Engineer: The target is a phage GemA/Gp16 family protein from Rhodobacterales.

Target sequence: DPRPETENGRVNSTTKSPQKRGDYQRPGMASFAQIELIRDLWHEHTHGKAGEEQLNLWLERCWKISSLRFLEATVAPKVITALKAMKARAA

Starting minibinder: NELQEFLESLSEEEEKKLYSGMYIIMEEFEAHMEYLYNKVREAFREAGFGEEDEELLEEALKEVDDYLSEEFNKSQDKFLENFMKKVRKARQ

Structure prediction before any mutation:
């Protein structure tokens, strides 16, 4: 799953632009890198068939947050671990 | 941050154990949720509730969600805590 899409892929700058504050990190919240990893892992798990809305439903059901921007830094590693465990189930 | 560093330090064998345990917890959570959803819908049907009572059913299902998500998070936290202790003990 290479990353050429940041320039001319389906979700590059024409779809969603994160140009608000550059790399501003809210205190106590998950980093942008953690959030991107979660999106990548979710995409792999769903084979691209489920989008942000389904991710938010899963986050609400299992983690009681409404979206990734409310994901706290202490919880982000747990979410990432759960998604990696789902990816590893094929073994 | 400390949890993330710990997770990044794991060997391949330790990662396999971590993921296997986490998967079991997630699988049990989903099975338990499906079971309780079915029991609540069955209880509503047996009590004579119908389609006009959908709002009451949704409130009951939300209570199942709230209860199970709390138990899920507790199980994950306990598993991670115990896993970290086991790894530290094995490394001494």
């Amino acid at each position: 799953d290479p990353r050429p899409e940041t320039e001319n892929g389906r979700v590059n700058s024409t779809t969603k632009s994160p140009q608000k504050r550059g790399d501003y990190q809210r205190p106590g919240m998950a980093s942008f890198a953690q959030i991107e990893l979660i999106r990548d892992l979710w995409h792999e798990h769903t084979h691209g068939k489920a989008g942000e809305e389904q991710l938010n439903l899963w986050l609400e059901r299992c983690w009681k947050i409404s979206s990734l921007r409310f994901l706290e830094a202490t919880v982000a590693p747990k979410v990432i671990t759960a998604l990696k465990a789902m990816k590893a189930r094929a073994a | 941050n400390e949890l993330q560093e710990f997770l990044e330090s794991l060997s391949e064998e330790e990662e396999k154990k971590l993921y296997s345990g986490m998967y079991i917890i997630m699988e049990e959570f989903e099975a338990h949720m499906e079971y309780l959803y079915n029991k609540v819908r069955e209880a509503f049907r047996e009590a004579g509730f119908g389609e006009e009572d959908e709002e009451l059913l949704e409130e009951a299902l939300k209570e199942v969600d709230d209860y199970l998500s709390e138990e899920f998070n507790k199980s994950q936290d306990k598993f991670l805590e115990n896993f970290m202790k086991k790894v530290r003990k094995a490394r001494q």

Analyst: All the structures and binding effects discussed here are computed predictions, not measurements.

Engineer: What impact does L80T have on the binder's binding strength?

Analyst: Predicted binding strength decreases. L80, in the binder's third helix, rests against target K78, and with threonine there is no reliable bound structure. A lysine has a long hydrocarbon stem, which the shorter, more polar threonine probably covers less well than leucine.

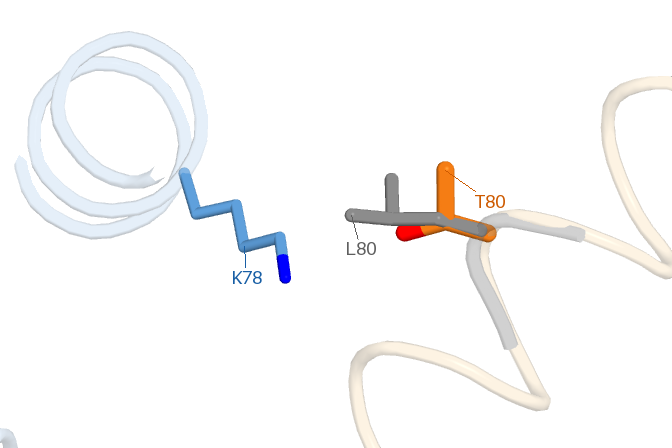
L80T on the earlier design's pose beside target K78, with the old side chain gray, the new one orange and target residues blue. Each close-up shows one of several predicted models, with close polar atoms joined by dashes; the text counts only contacts that most of the models share.

Engineer: What does L80R do to affinity for the target?

Analyst: It sharply reduces predicted affinity, and the placement is again uncertain. Arginine has the reach that threonine lacks, but would bring a positive charge near target K78. Both results suggest a preference for a nonpolar side chain here, so L80 stays.

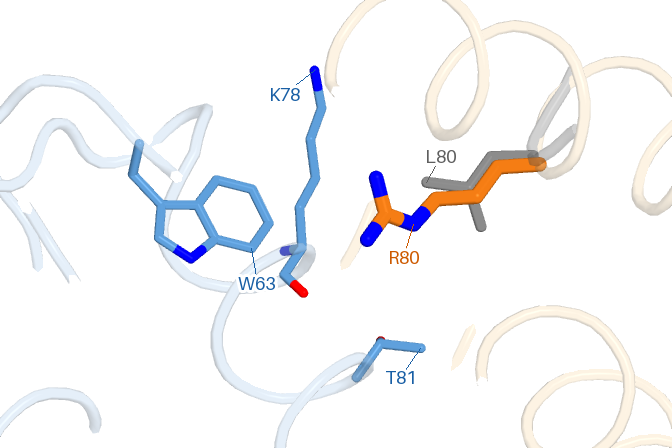
L80R on the earlier design's pose, with target W63, K78 and T81.

Engineer: Would L7A make the binder better?

Analyst: Probably not; it looks far worse, with no dependable docking. L7, in the binder's first helix, only grazes target P77 and T81. That hardly explains so large an effect, though the leucine may also help hold its helix against the rest of the binder.

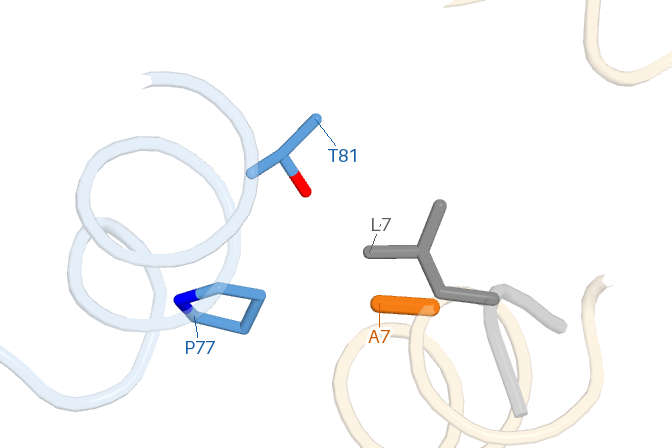
L7A on the earlier design's pose, near target P77 and T81.

Engineer: How does L3V/F29Y affect binding strength?

Analyst: Predicted strength drops steeply. Binder L3 lies against target P77 and K78, while F29, in the second helix, meets target C62. The variant has no trustworthy placement. Valine shortens one nonpolar contact and tyrosine adds a hydroxyl to the other, and either could be responsible.

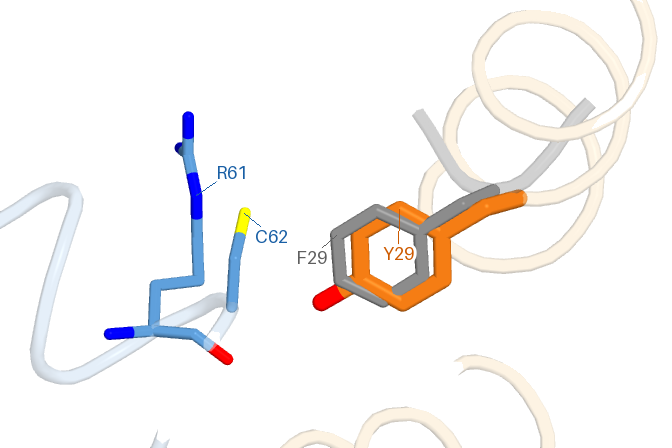
F29Y on the earlier design's pose, near target R61 and C62.

Engineer: What happens to affinity with Q4I/M22T?

Analyst: The prediction is that it falls. Binder Q4 hydrogen-bonds to target Q34, and M22 covers target T81 and A82. Isoleucine's side chain cannot make that bond, and threonine lacks methionine's reach. The new arrangement is uncertain, and this step cannot separate the two effects.

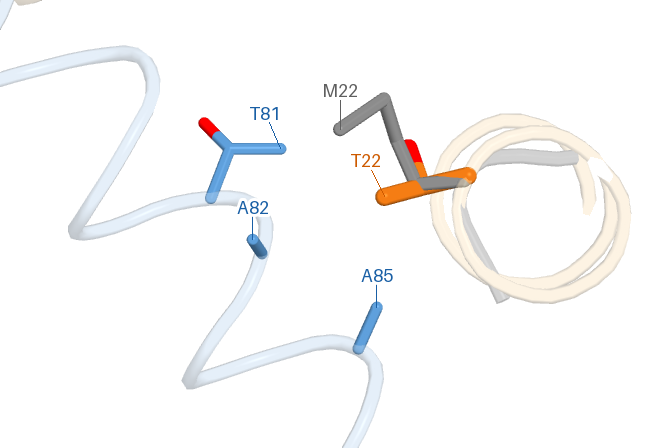
M22T with target T81, A82 and A85.

Engineer: Would S69E be an improvement?

Analyst: Probably not; it looks worse. Binder S69, in the third helix, sits against target K64. Glutamate might seem a natural partner for lysine, but no convincing complex emerges. The site may be too tight for a larger side chain. The starting design remains the current lead.

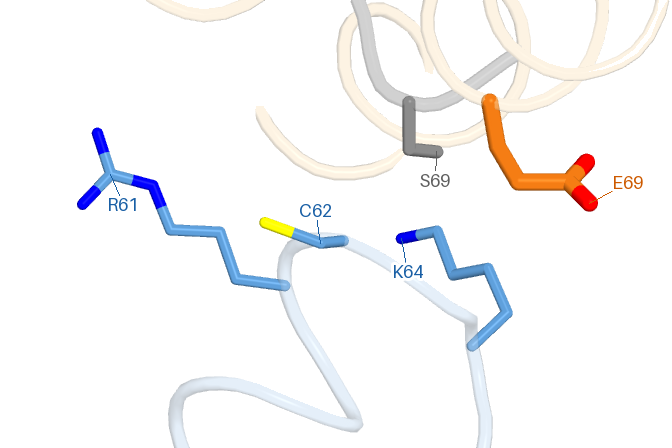
S69E with target R61, C62 and K64.

Engineer: What is the impact of M33R on binding strength?

Analyst: Predicted strength increases, and this becomes the current lead. Binder M33, in the second helix, lies against target R61, and arginine keeps that contact despite bringing two positive charges close. Elsewhere, binder M22 shifts from target A82 to A85, and binder F29 leaves target C62. Arginines can stack their flat ends, which might offset the repulsion, but the contacts do not clearly explain the gain.

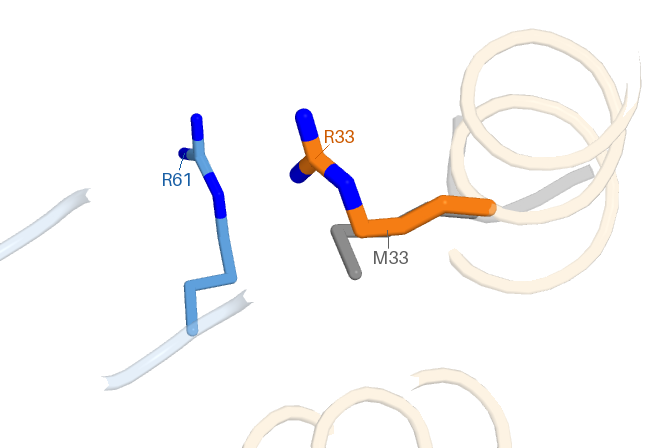
M33R beside target R61.

Engineer: What does Y23E do to affinity?

Analyst: It lowers predicted affinity. In the current lead, binder Y23 lies across target A85 and R89. Glutamate still touches R89 and forms a salt bridge with it, but loses A85. The ring's broad coverage seems to be worth more than the charge pair.

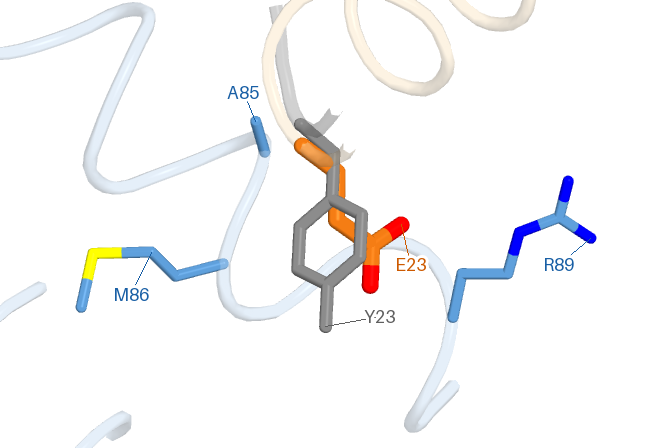
Y23E with target A85, M86 and R89.

Engineer: Would D77R make the binder better?

Analyst: Probably not; it looks much worse. Binder D77, in the third helix, forms a salt bridge with target K78, and the variant cannot be placed with confidence. Reversing the charge presumably replaces attraction with repulsion.

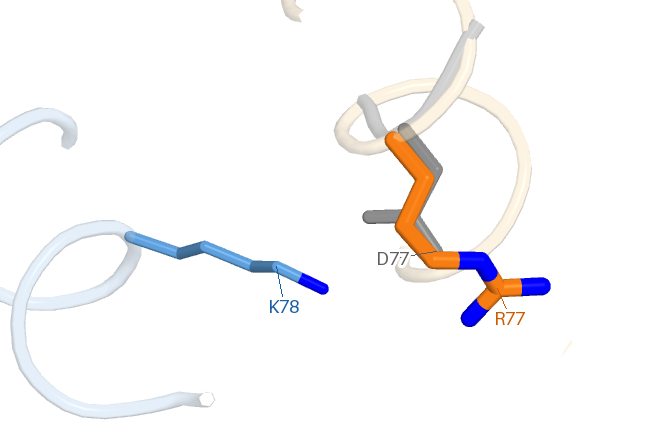
D77R on the earlier design's pose, beside target K78.

Engineer: How does binding strength respond to L18Q?

Analyst: It is predicted to decrease greatly. Binder L18, in the second helix, presses on target T81, and glutamine leaves the binding mode unresolved. A polar amide probably suits this spot poorly, since it would need hydrogen-bond partners to make up for lost water.

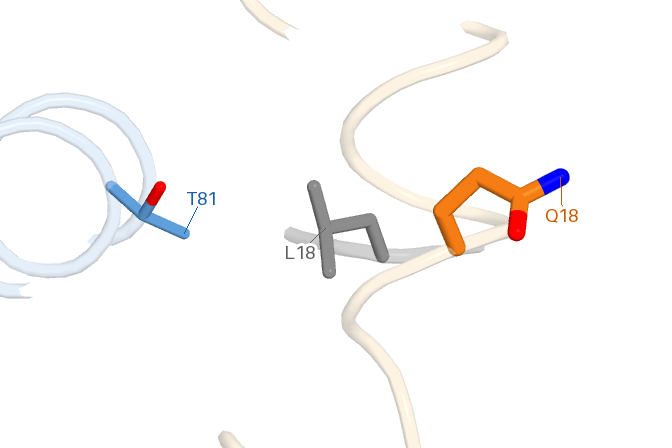
L18Q on the earlier design's pose, beside target T81.

Engineer: And what does F29I/N73Q do to affinity?

Analyst: It raises predicted affinity, so both substitutions join M33R in the current lead. Neither phenylalanine nor isoleucine at binder position 29 keeps a steady hold on the target here. Binder N73 only brushes target C62 and W63, whereas the longer glutamine settles against W63. Binder S69 also gains a hydrogen bond to the backbone of target C62. The extra reach is a plausible cause, but F29I could contribute by adjusting the binder's own packing.

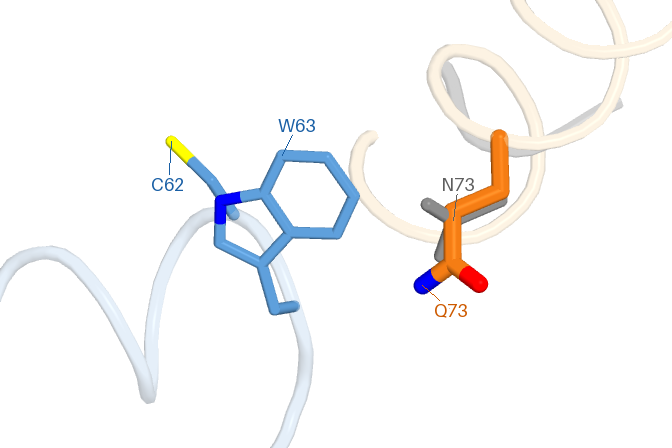
N73Q with target C62 and W63.

Engineer: Would R33K/S69W help?

Analyst: Probably not; it looks far worse. Lysine at binder position 33 keeps the like charge near target R61 but loses the packing. Tryptophan at 69 lies against target W63 and K64, exchanging serine's bond to the C62 backbone for one to the W63 backbone. Meanwhile, binder D65 loses contact with target R61, binder D66 stops packing against target K64, and binder Q76 loses its bond to the target K78 backbone. The bulky ring may disturb its neighbors, though the lysine could also be at fault.

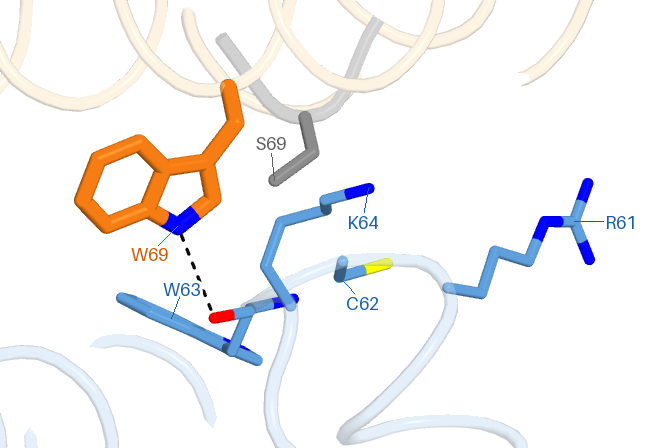
S69W with target R61, C62, W63 and K64.

Engineer: What impact does F72M have on binding strength?

Analyst: A large decrease is predicted. Binder F72, in the third helix, rests on target W63. Methionine touches both W63 and C62, yet binder Q76 loses its packing and hydrogen bond with target K78, and binder M22 loses target A85. A rigid aromatic ring probably seats the binder against the tryptophan better than a flexible chain does.

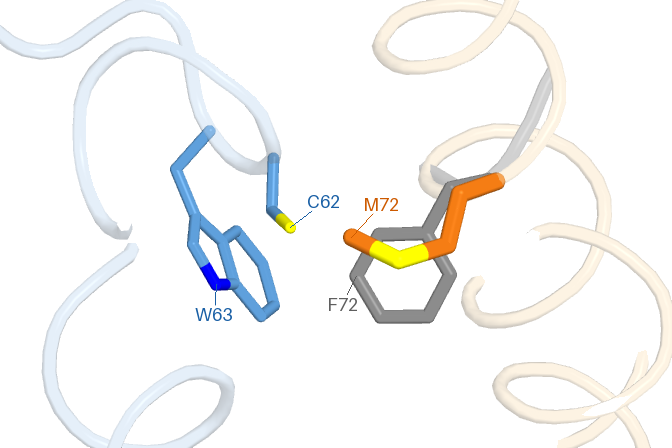
F72M with target C62 and W63.

Engineer: What does D77S do to affinity?

Analyst: It strongly reduces predicted affinity, leaving no reliable docking. Serine is uncharged and cannot replace binder D77's salt bridge to target K78. Together with D77R, this suggests that the attraction itself matters, beyond simply avoiding repulsion.

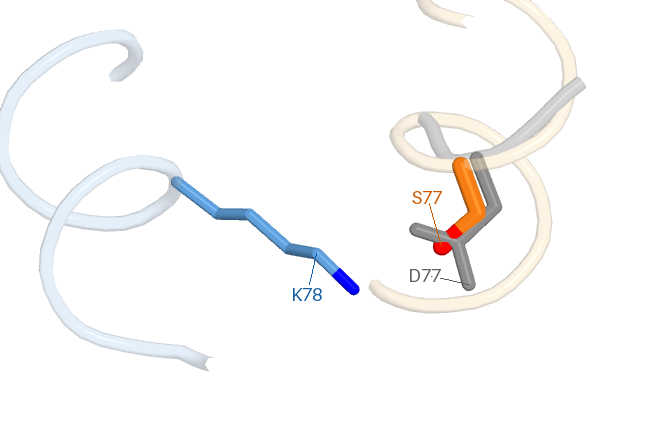
D77S on the earlier design's pose, beside target K78.

Engineer: Would L36A make the binder better?

Analyst: Probably not; it looks about the same. Position 36, in the binder's second helix, makes no lasting target contact as leucine or alanine, which may explain the tolerance. Binder Q73 gains a hydrogen bond to the target W63 backbone without a clear benefit, and the current lead keeps L36.

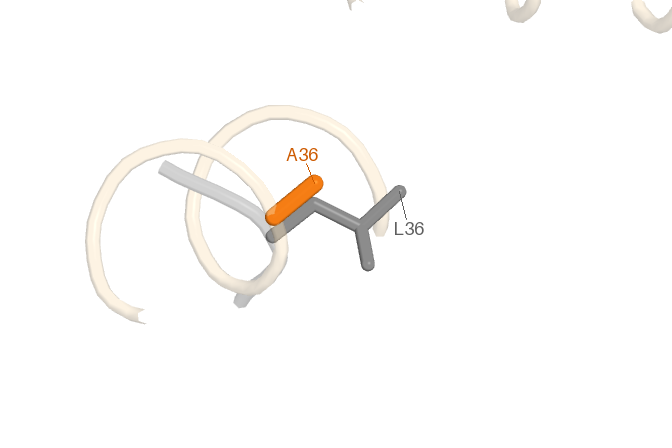
L36A, with no target residue close enough to be drawn.

Engineer: How does Y19D/Q73K affect binding strength?

Analyst: Predicted strength falls a long way, and the binder docks differently. Binder Y19 spans target K84, A85 and A88, whereas aspartate ends up against target S31, bonding to the backbone of F32. At binder position 73, lysine gives up glutamine's contact with target W63. Both ends of the interface change together, so neither substitution can be singled out.

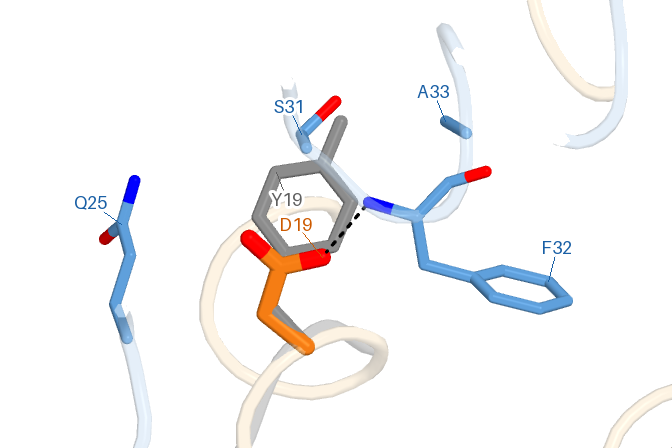
Y19D with the old binder laid onto the new pose, showing target Q25, S31, F32 and A33.

Engineer: What happens to affinity with R33A/Y37M?

Analyst: It drops markedly in the prediction. Alanine at binder position 33 scarcely reaches target R61, and methionine at 37 loses tyrosine's faint contact with the same residue. Binder D65 gains a salt bridge to R61 and binder F72 picks up target C62, evidently without compensating. Uncovering R61 may be the cost, but the two substitutions are not separated.

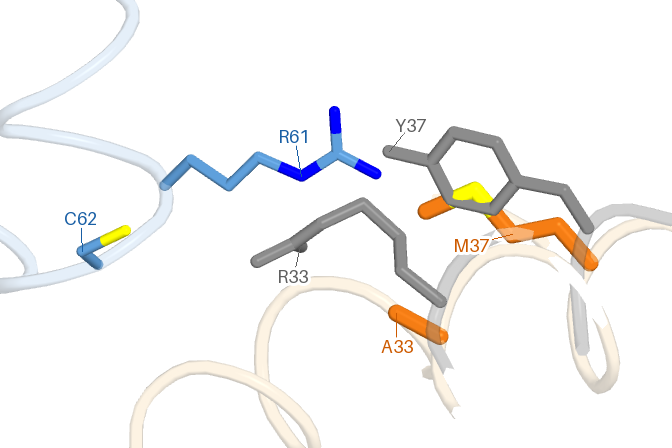
R33A/Y37M with target R61 and C62.

Engineer: Would Q76L make the binder better?

Analyst: Probably, yes; predicted binding improves, and Q76L enters the current lead. Binder Q76, in the third helix, sits against target W63 and K78 and hydrogen-bonds to the K78 backbone. Leucine gives up the bond but keeps both packing contacts. Binder L80 regains target K78, binder Q73 bonds to the target W63 backbone, and binder M22 returns from target A85 to A82. A nonpolar side chain probably fits better between a tryptophan ring and a lysine stem.

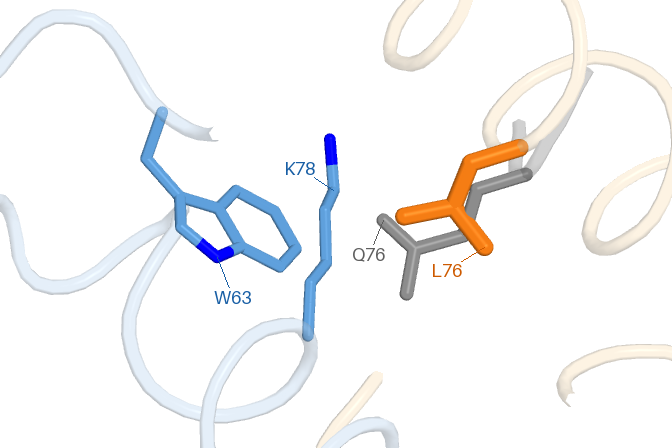
Q76L with target W63 and K78.

Engineer: Which design comes out best overall?

Analyst: The one carrying F29I/M33R/N73Q/Q76L. It is predicted to bind far better than the start, with a confidently modelled interface.

Final sequence: NELQEFLESLSEEEEKKLYSGMYIIMEEIEAHREYLYNKVREAFREAGFGEEDEELLEEALKEVDDYLSEEFQKSLDKFLENFMKKVRKARQ

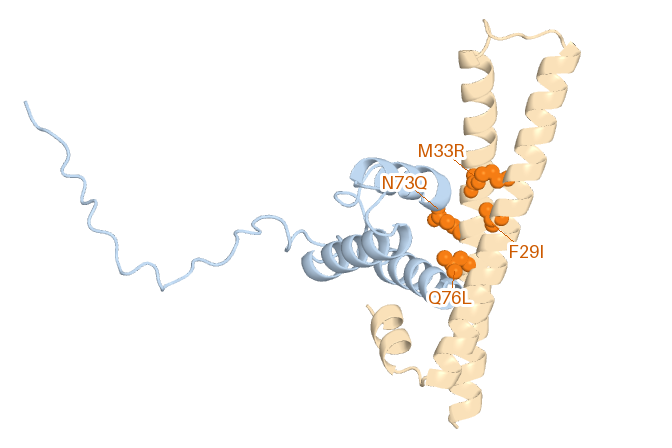
The whole final complex, with the target pale blue, the binder pale orange and side chains that differ from the start as orange spheres.

Engineer: So what does this target want from a binder?

Analyst: The predictions favor nonpolar cover around target W63 and K78, with an aromatic ring at binder position 72, leucines at 76 and 80, and an acidic residue at 77 to pair with the lysine. Along the target helix from P77 to R89, they favor leucines at binder positions 7 and 18 and tyrosine at 23. Binder L3, Q4, Y19 and M22 also contact this helix, though their substitutions come only in pairs.

Around target R61 to K64, the predictions favor arginine at binder position 33 and a small serine at 69, which bonds to the target backbone. Glutamine at 73 does likewise, though its benefit is tied to F29I.

They disfavor shrinking the nonpolar contacts or making them polar, removing or reversing the charge at 77, and probably crowding position 69. A new salt bridge or hydrogen bond is no guarantee of predicted improvement, especially when it costs existing packing.